# Reading a minibinder's interface with a cyanovirin-N domain

The target is a cyanovirin-N domain-containing protein from the fungal family Aspergillaceae. Its binding site spans strands, loops and short helical stretches, mixing aromatic and charged side chains with exposed backbone.

Target sequence: MSSFAESSRDVRIENRGPETWLVCEAQAEDGSWQPAEINLDDVIGNDDGWFSRDTTGFTQSADDITFEFRGSEPWLEAELPTRDGGSRGRQGINLGLHITNNDGNLEWYVSIEIYHWGH

Starting minibinder, 74 residues: ESLKEKKKRLHALLLEFLAQNPNATENQFFNFFEQALDEVGLKVKDVEVKKKKDGSYQFDLDGGLDVIFPPPAQ

The binder's second helix supplies most of the starting interface, meeting target W50, R53, G92 and L97, among others. All structures and outcomes here are computed predictions, with no measured affinity behind them. Each mutant is compared with the parent, the best design up to that point, and its mutations carry forward only if it becomes the new parent. Mutations are always in the binder, and target residues are marked as such.

## E34F

Binder E34, on helix 2, forms a salt bridge with target R53, rests against target L97 and hydrogen-bonds to target H98. What happens with phenylalanine here?

Result: Predicted affinity is far lower, and the mutant cannot be placed reliably on the target. A bulky, uncharged ring probably suits these polar partners poorly.

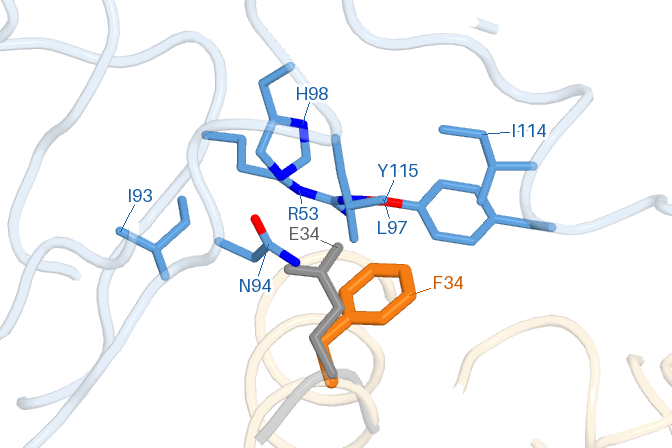
E34F near target R53, L97 and H98, with the old side chain gray, the new one orange and target residues blue. These views use one predicted model apiece and draw its polar contacts as dashes; the description keeps to bonds found in a majority of the models.

## F17D

On helix 1, binder F17 lies against target W50. How does trading its ring for aspartate affect the design?

Result: The mutant ranks about the same, so the parent stays. D17 has no lasting contact, and the binder shifts, losing hydrogen bonds to target D47 and Q91 while gaining others to target F51, R53 and N94. These changes may offset each other.

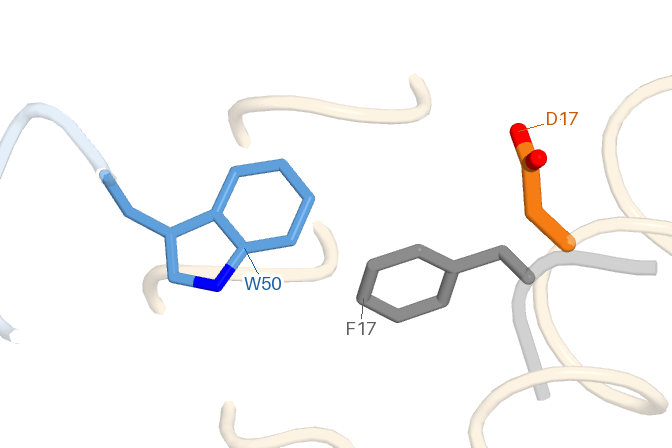
F17D beside target W50.

## N21Q and Y57F

Binder loop residue N21 only grazes target W50 and R88, and Y57, on strand 2, brushes target Y115. What follows from lengthening the first and removing the second's hydroxyl?

Result: The pair is expected to help and becomes the parent. Q21 reaches target W50, F57 settles against target I112, and binder E34 gains a hydrogen bond to the backbone of target N94. Better packing is a plausible reason, though neither mutation can be credited alone.

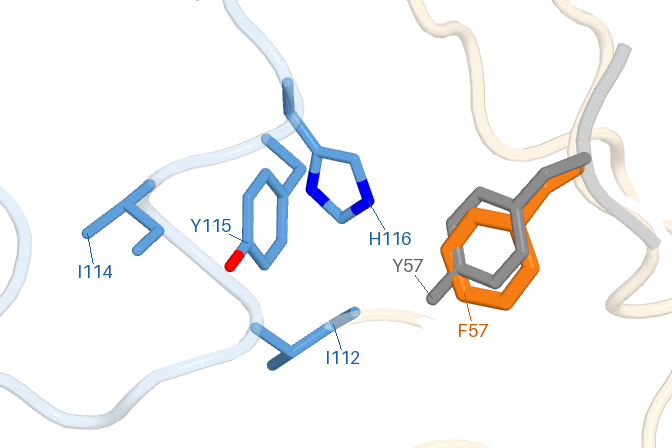
Y57F with target I112, I114, Y115 and H116.

## E34F and F57W

Binder E34 now hydrogen-bonds to target N94, H98 and Y115, while F57 contacts target I112. How does the site take larger, aromatic side chains at both positions?

Result: By the model, this mutant is much less likely to bind, and no dependable arrangement emerges. E34F could account for that, given its earlier showing, so the effect of F57W is unknown.

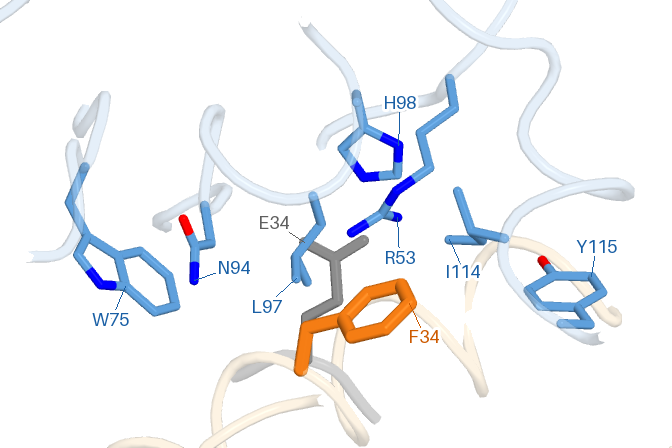
E34F among target R53, N94, L97, H98 and Y115.

## N27M

Early in helix 2, binder N27 sits against target S52 and R53 and hydrogen-bonds to the latter's backbone. What does methionine do in its place?

Result: It ranks far lower. M27 touches the same residues but loses the hydrogen bond, and binder Q28 no longer packs against target D47. This spot appears to need a polar partner.

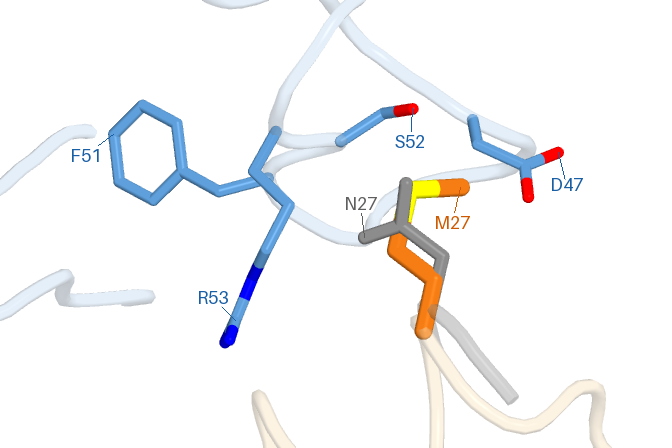
N27M near target D47, F51, S52 and R53.

## E34D

Binder E34 reaches the backbone of target N94, along with target L97, H98 and Y115. What if the charge stays but the side chain is one carbon shorter?

Result: Predicted affinity is lower. D34 keeps target L97 and Y115 and forms a salt bridge with target R53, but loses target N94 and H98. Binder N31 also loses its bond to target G92, while new contacts appear along the target's tail. Reach seems to matter as well as charge.

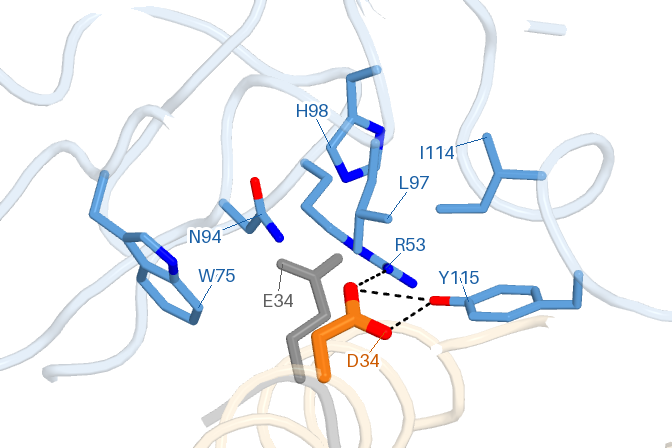
E34D with target R53, N94, L97, H98 and Y115.

## F17N and F30N

Binder F17 contacts target W50, and F30, on helix 2, lies against target R53, I112 and Y115. How does the design fare with asparagine at both?

Result: The pair is expected to hurt greatly, and its position on the target is uncertain. Since F17D is tolerated, lost hydrophobic packing at position 30 is the likelier cause, although this mutant does not isolate it.

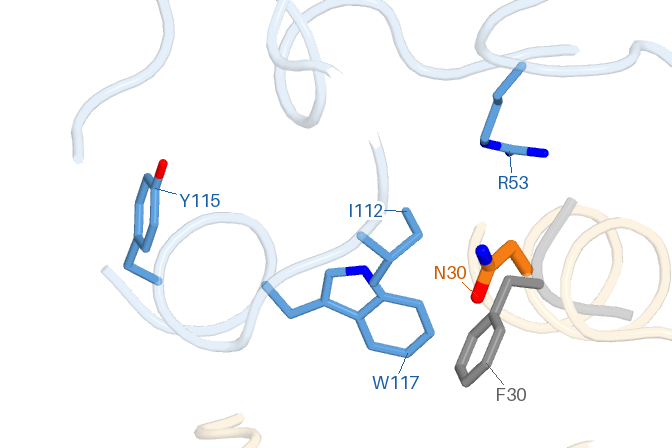
F30N near target R53, I112, Y115 and W117.

## F32I and F57I

Binder F32, on helix 2, leans on target W50, as F57 does on target I112. What changes when both rings become branched isoleucines?

Result: The mutant ranks far below the parent. I32 still meets target W50, but I57 has no stable contact, and binder N31 comes away from target F51. The rings may fill space that isoleucine cannot, though their separate contributions are unresolved.

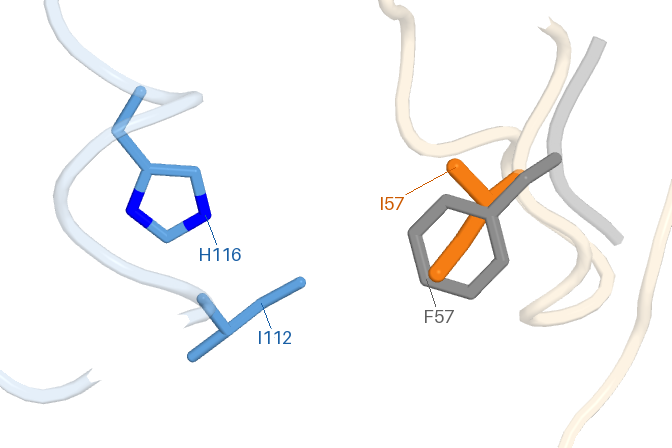
F57I beside target I112 and H116.

## E26S and N27Q

On helix 2, binder E26 hardly reaches target R53 and I112, while N27 bonds to the backbone of target R53. What comes of a serine followed by a longer amide?

Result: Binding is less likely, by the model. S26 makes no lasting contact, while Q27 keeps the backbone bond and adds one to target S52. Elsewhere, binder F32 leaves target W50, and binder E34 trades its bond to target N94 for a salt bridge with target R53. Those losses may outweigh the gains, and either mutation could be responsible.

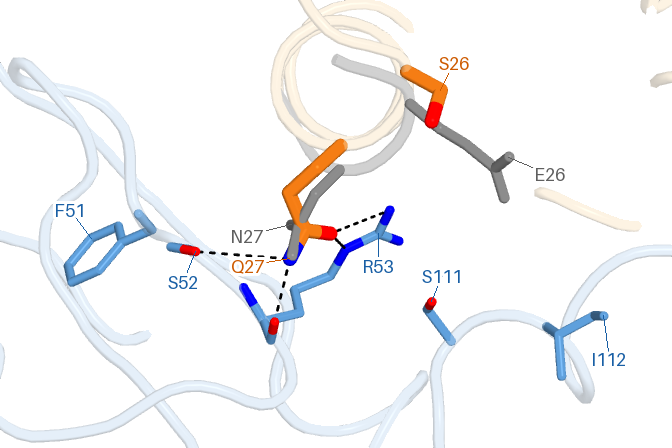
N27Q and E26S with target S52, R53 and I112.

## N31Y and F57Y

Binder N31, midway along helix 2, touches target F51 and hydrogen-bonds to the backbone of target G92. Binder F57 rests on target I112. How do two tyrosines compare?

Result: Predicted affinity falls sharply, with no trustworthy placement. The starting design accommodates Y57, so crowding at position 31 is the stronger suspect, though it is not tested alone.

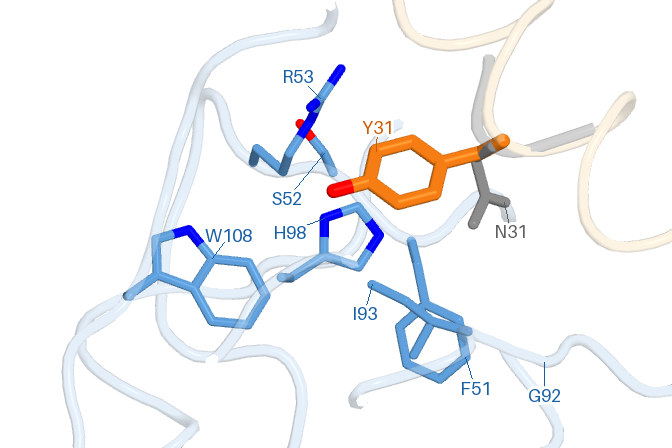
N31Y among target F51, S52, R53, G92 and I93.

## N27S

The parent's N27 packs against target S52 and R53, bonding to the latter's backbone. What does a short hydroxyl side chain do here?

Result: The mutant ranks higher, and N27S joins the parent. S27 keeps the backbone bond and adds one to target S52. Binder N31 gains a bond to the backbone of target F51, and binder Q35 meets target W75, although binder Q21 leaves target W50. A small polar residue may let the helix seat more closely.

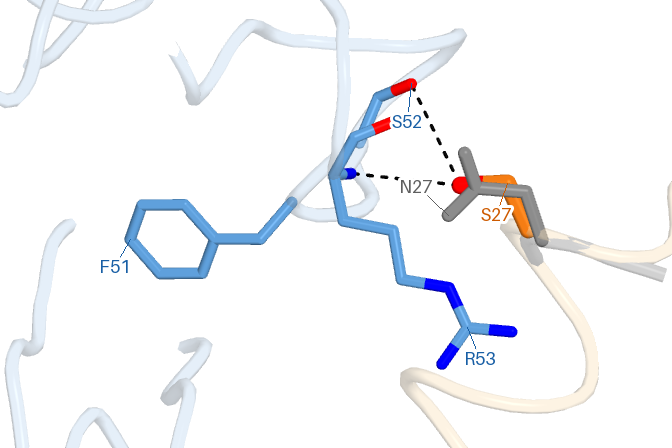
N27S beside target F51, S52 and R53.

## Q21E

Binder Q21 now only skims target R88. What is the effect of a negative charge in this loop?

Result: Predicted affinity is essentially unchanged, and the parent keeps Q21. E21 does form a salt bridge with target R88, but water may compete for both charges and leave little net benefit.

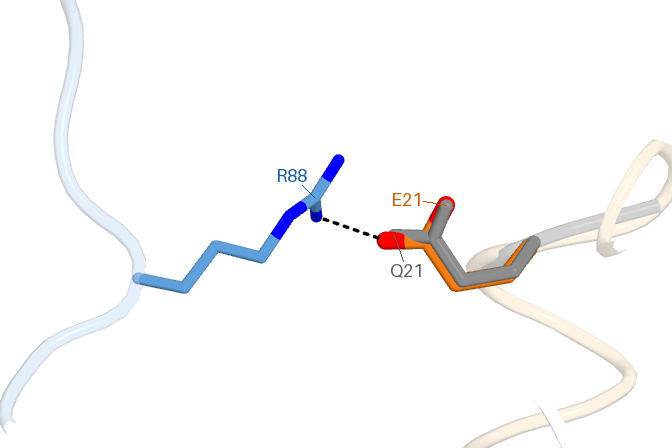
Q21E beside target R88.

## F33M

Binder F33, on helix 2, has no consistent contact with the target. How does flexible methionine compare?

Result: It is expected to hurt substantially. M33 has no consistent contact either, but binder S27 and F30 lose contacts with target R53, and binder N31 loses packing against target F51. Direct contacts at position 33 do not explain this, so the ring may act by bracing its neighbours.

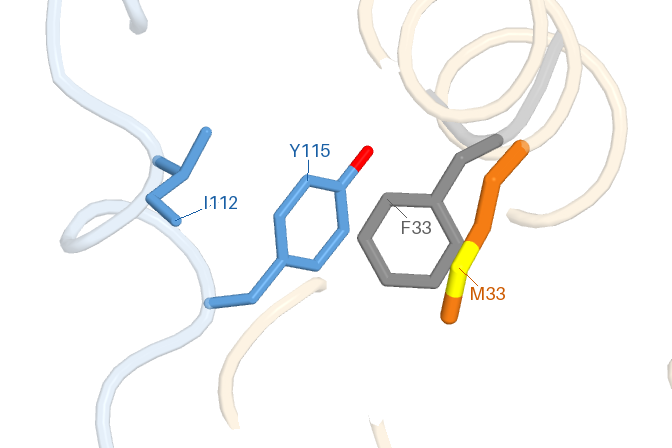
F33M near target I112 and Y115.

## Q35R

Binder Q35, on helix 2, lies against target W75 and hydrogen-bonds to target Q91 and the backbone of target G92. What happens with longer, positively charged arginine?

Result: The model makes binding much less likely. R35 keeps the packing and the bond to target Q91 but loses the backbone bond. Binder N31 and F32 also part from target F51 and W50, respectively, suggesting that arginine disturbs the helix's fit.

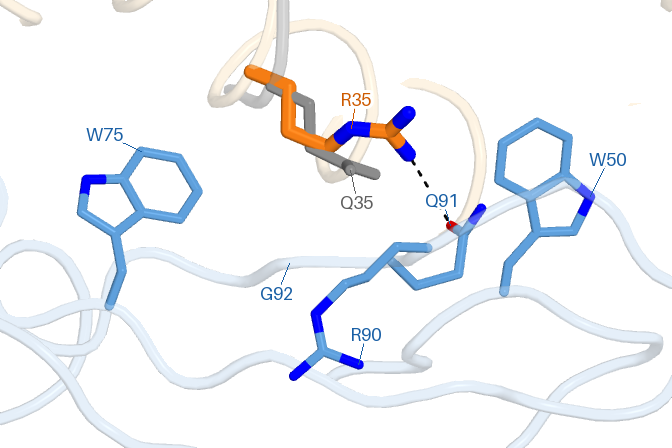
Q35R with target W50, W75, Q91 and G92.

## F30M and F33Y

Binder F30 contacts target R53 and I112, while F33 has no regular target partner. What follows from replacing one ring with methionine and adding a hydroxyl to the other?

Result: Together they rank lower. M30 meets target R53, I114 and Y115 but misses target I112, and Y33 reaches target Y115. Binder S27 and N31 lose their bonds to the backbone of target R53 and F51, which may cost more than the new packing returns. This mutant alone cannot assign the cause.

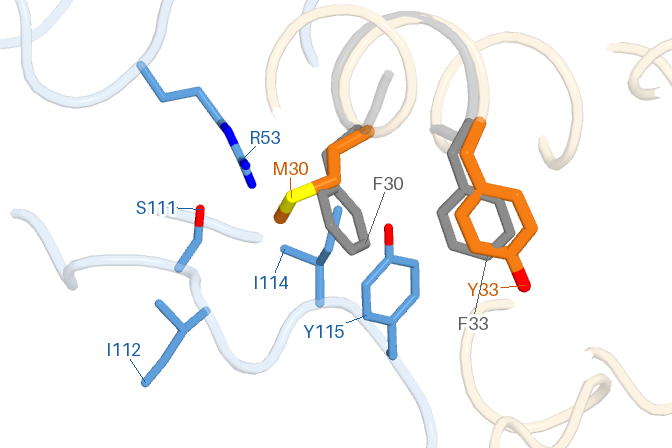
F30M and F33Y with target R53, I112, I114 and Y115.

## E34F alongside S27

In this parent, binder E34 touches target L97 and bonds to target H98 and the backbone of target N94. How does phenylalanine fare with S27 present?

Result: Predicted affinity is again far lower, with no reliable bound arrangement. The likely reason is that the ring cannot replace glutamate's hydrogen bonds.

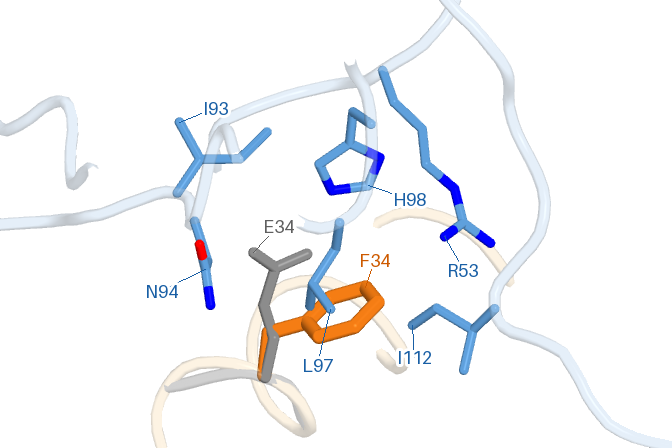
E34F laid onto the parent's pose, near target R53, N94, L97 and H98.

## E34Y

Tyrosine pairs a ring with a hydrogen-bonding hydroxyl. What does it do in place of binder E34, which contacts target N94, L97 and H98?

Result: This mutant also ranks far lower and cannot be positioned with confidence. A hydroxyl on a rigid ring seems a poor substitute for a flexible carboxylate.

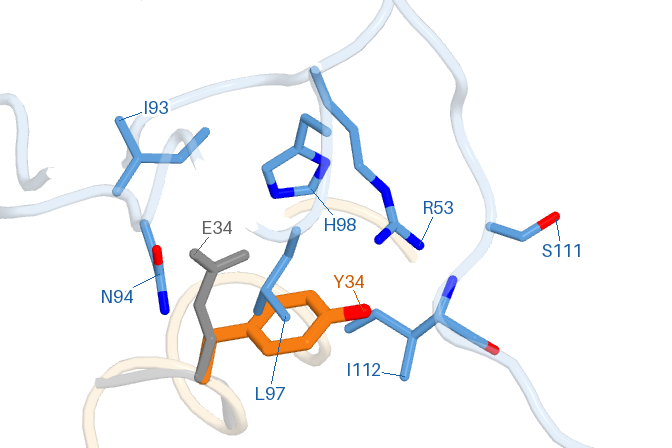
E34Y laid onto the parent's pose, near target R53, N94, L97 and H98.

## E48R

Binder loop residue E48 makes only glancing contact with target G118. What does reversing its charge do?

Result: The reversal is expected to hurt badly. R48 just brushes target H119. Binder E34 gains a salt bridge with target R53, but binder F30, N31 and Q35 all lose contacts. The slight contacts at position 48 do not explain so large an effect.

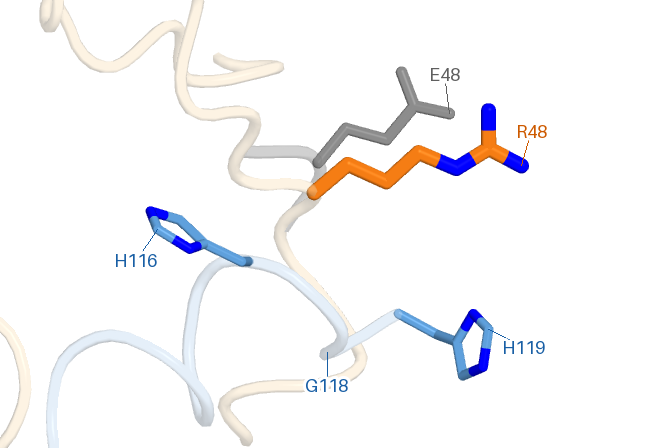
E48R near target H116, G118 and H119.

## F33Y

The parent's F33 still lacks a stable target contact. What does tyrosine do when binder F30 is left in place?

Result: Predicted affinity is higher, and F33Y is kept. Y33 packs against target Y115, although binder F30 leaves target R53. Tyrosine plausibly preserves the ring's support while extending to the target. Because the F30M and F33Y pair shares this parent, its lower rank points to F30M, at least alongside Y33.

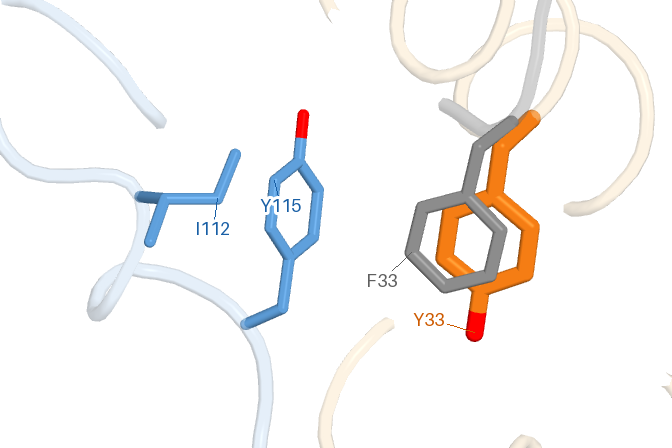
F33Y beside target I112 and Y115.

## The resulting design

The best design overall carries N21Q, N27S, F33Y and Y57F. It ranks far above the start, and its interface is predicted with confidence.

Final sequence: ESLKEKKKRLHALLLEFLAQQPNATESQFFNFYEQALDEVGLKVKDVEVKKKKDGSFQFDLDGGLDVIFPPPAQ

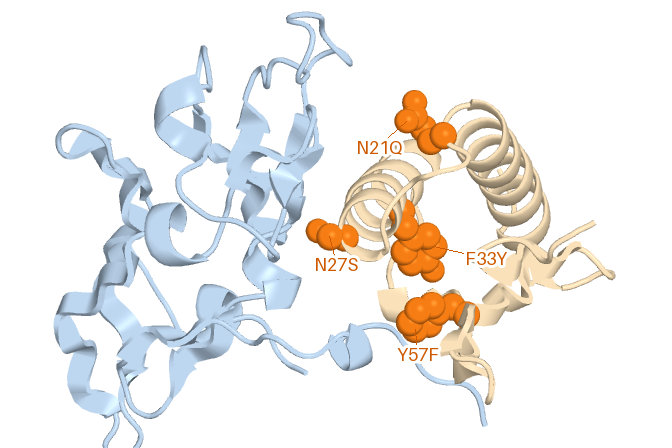
The final complex, with the target pale blue, the binder pale orange and side chains that differ from the start as orange spheres.

## What this target wants from a binder

The predictions favor a helix whose polar side chains are sized to meet the target's backbone. Binder S27 bonds to target R53, N31 to target F51 and G92, E34 to target N94, and Q35 to target G92. Serine is the best residue tried at 27, and glutamate outranks both aspartate and the aromatic replacements at 34.

Around these bonds, the predictions favor aromatic packing: binder F30 against target I112 and Y115, F32 against target W50, Y33 against target Y115, and F57 against target I112 and W117. The evidence for positions 30, 31, 32 and 57 comes from paired mutations and is less certain. Binder E48 is also favored over arginine, and it ends up bonded to the backbone of target H119. Positions 17 and 21 are more forgiving, each accepting an acidic residue with little predicted change.

By the model, the changes to avoid are bulky or nonpolar replacements for the helix's backbone-binding residues, loss of the central aromatic rings, and arginine at 35 or 48. An added salt bridge does not by itself promise higher predicted affinity, and preserving the hydrogen bonds to the target's backbone appears to matter more.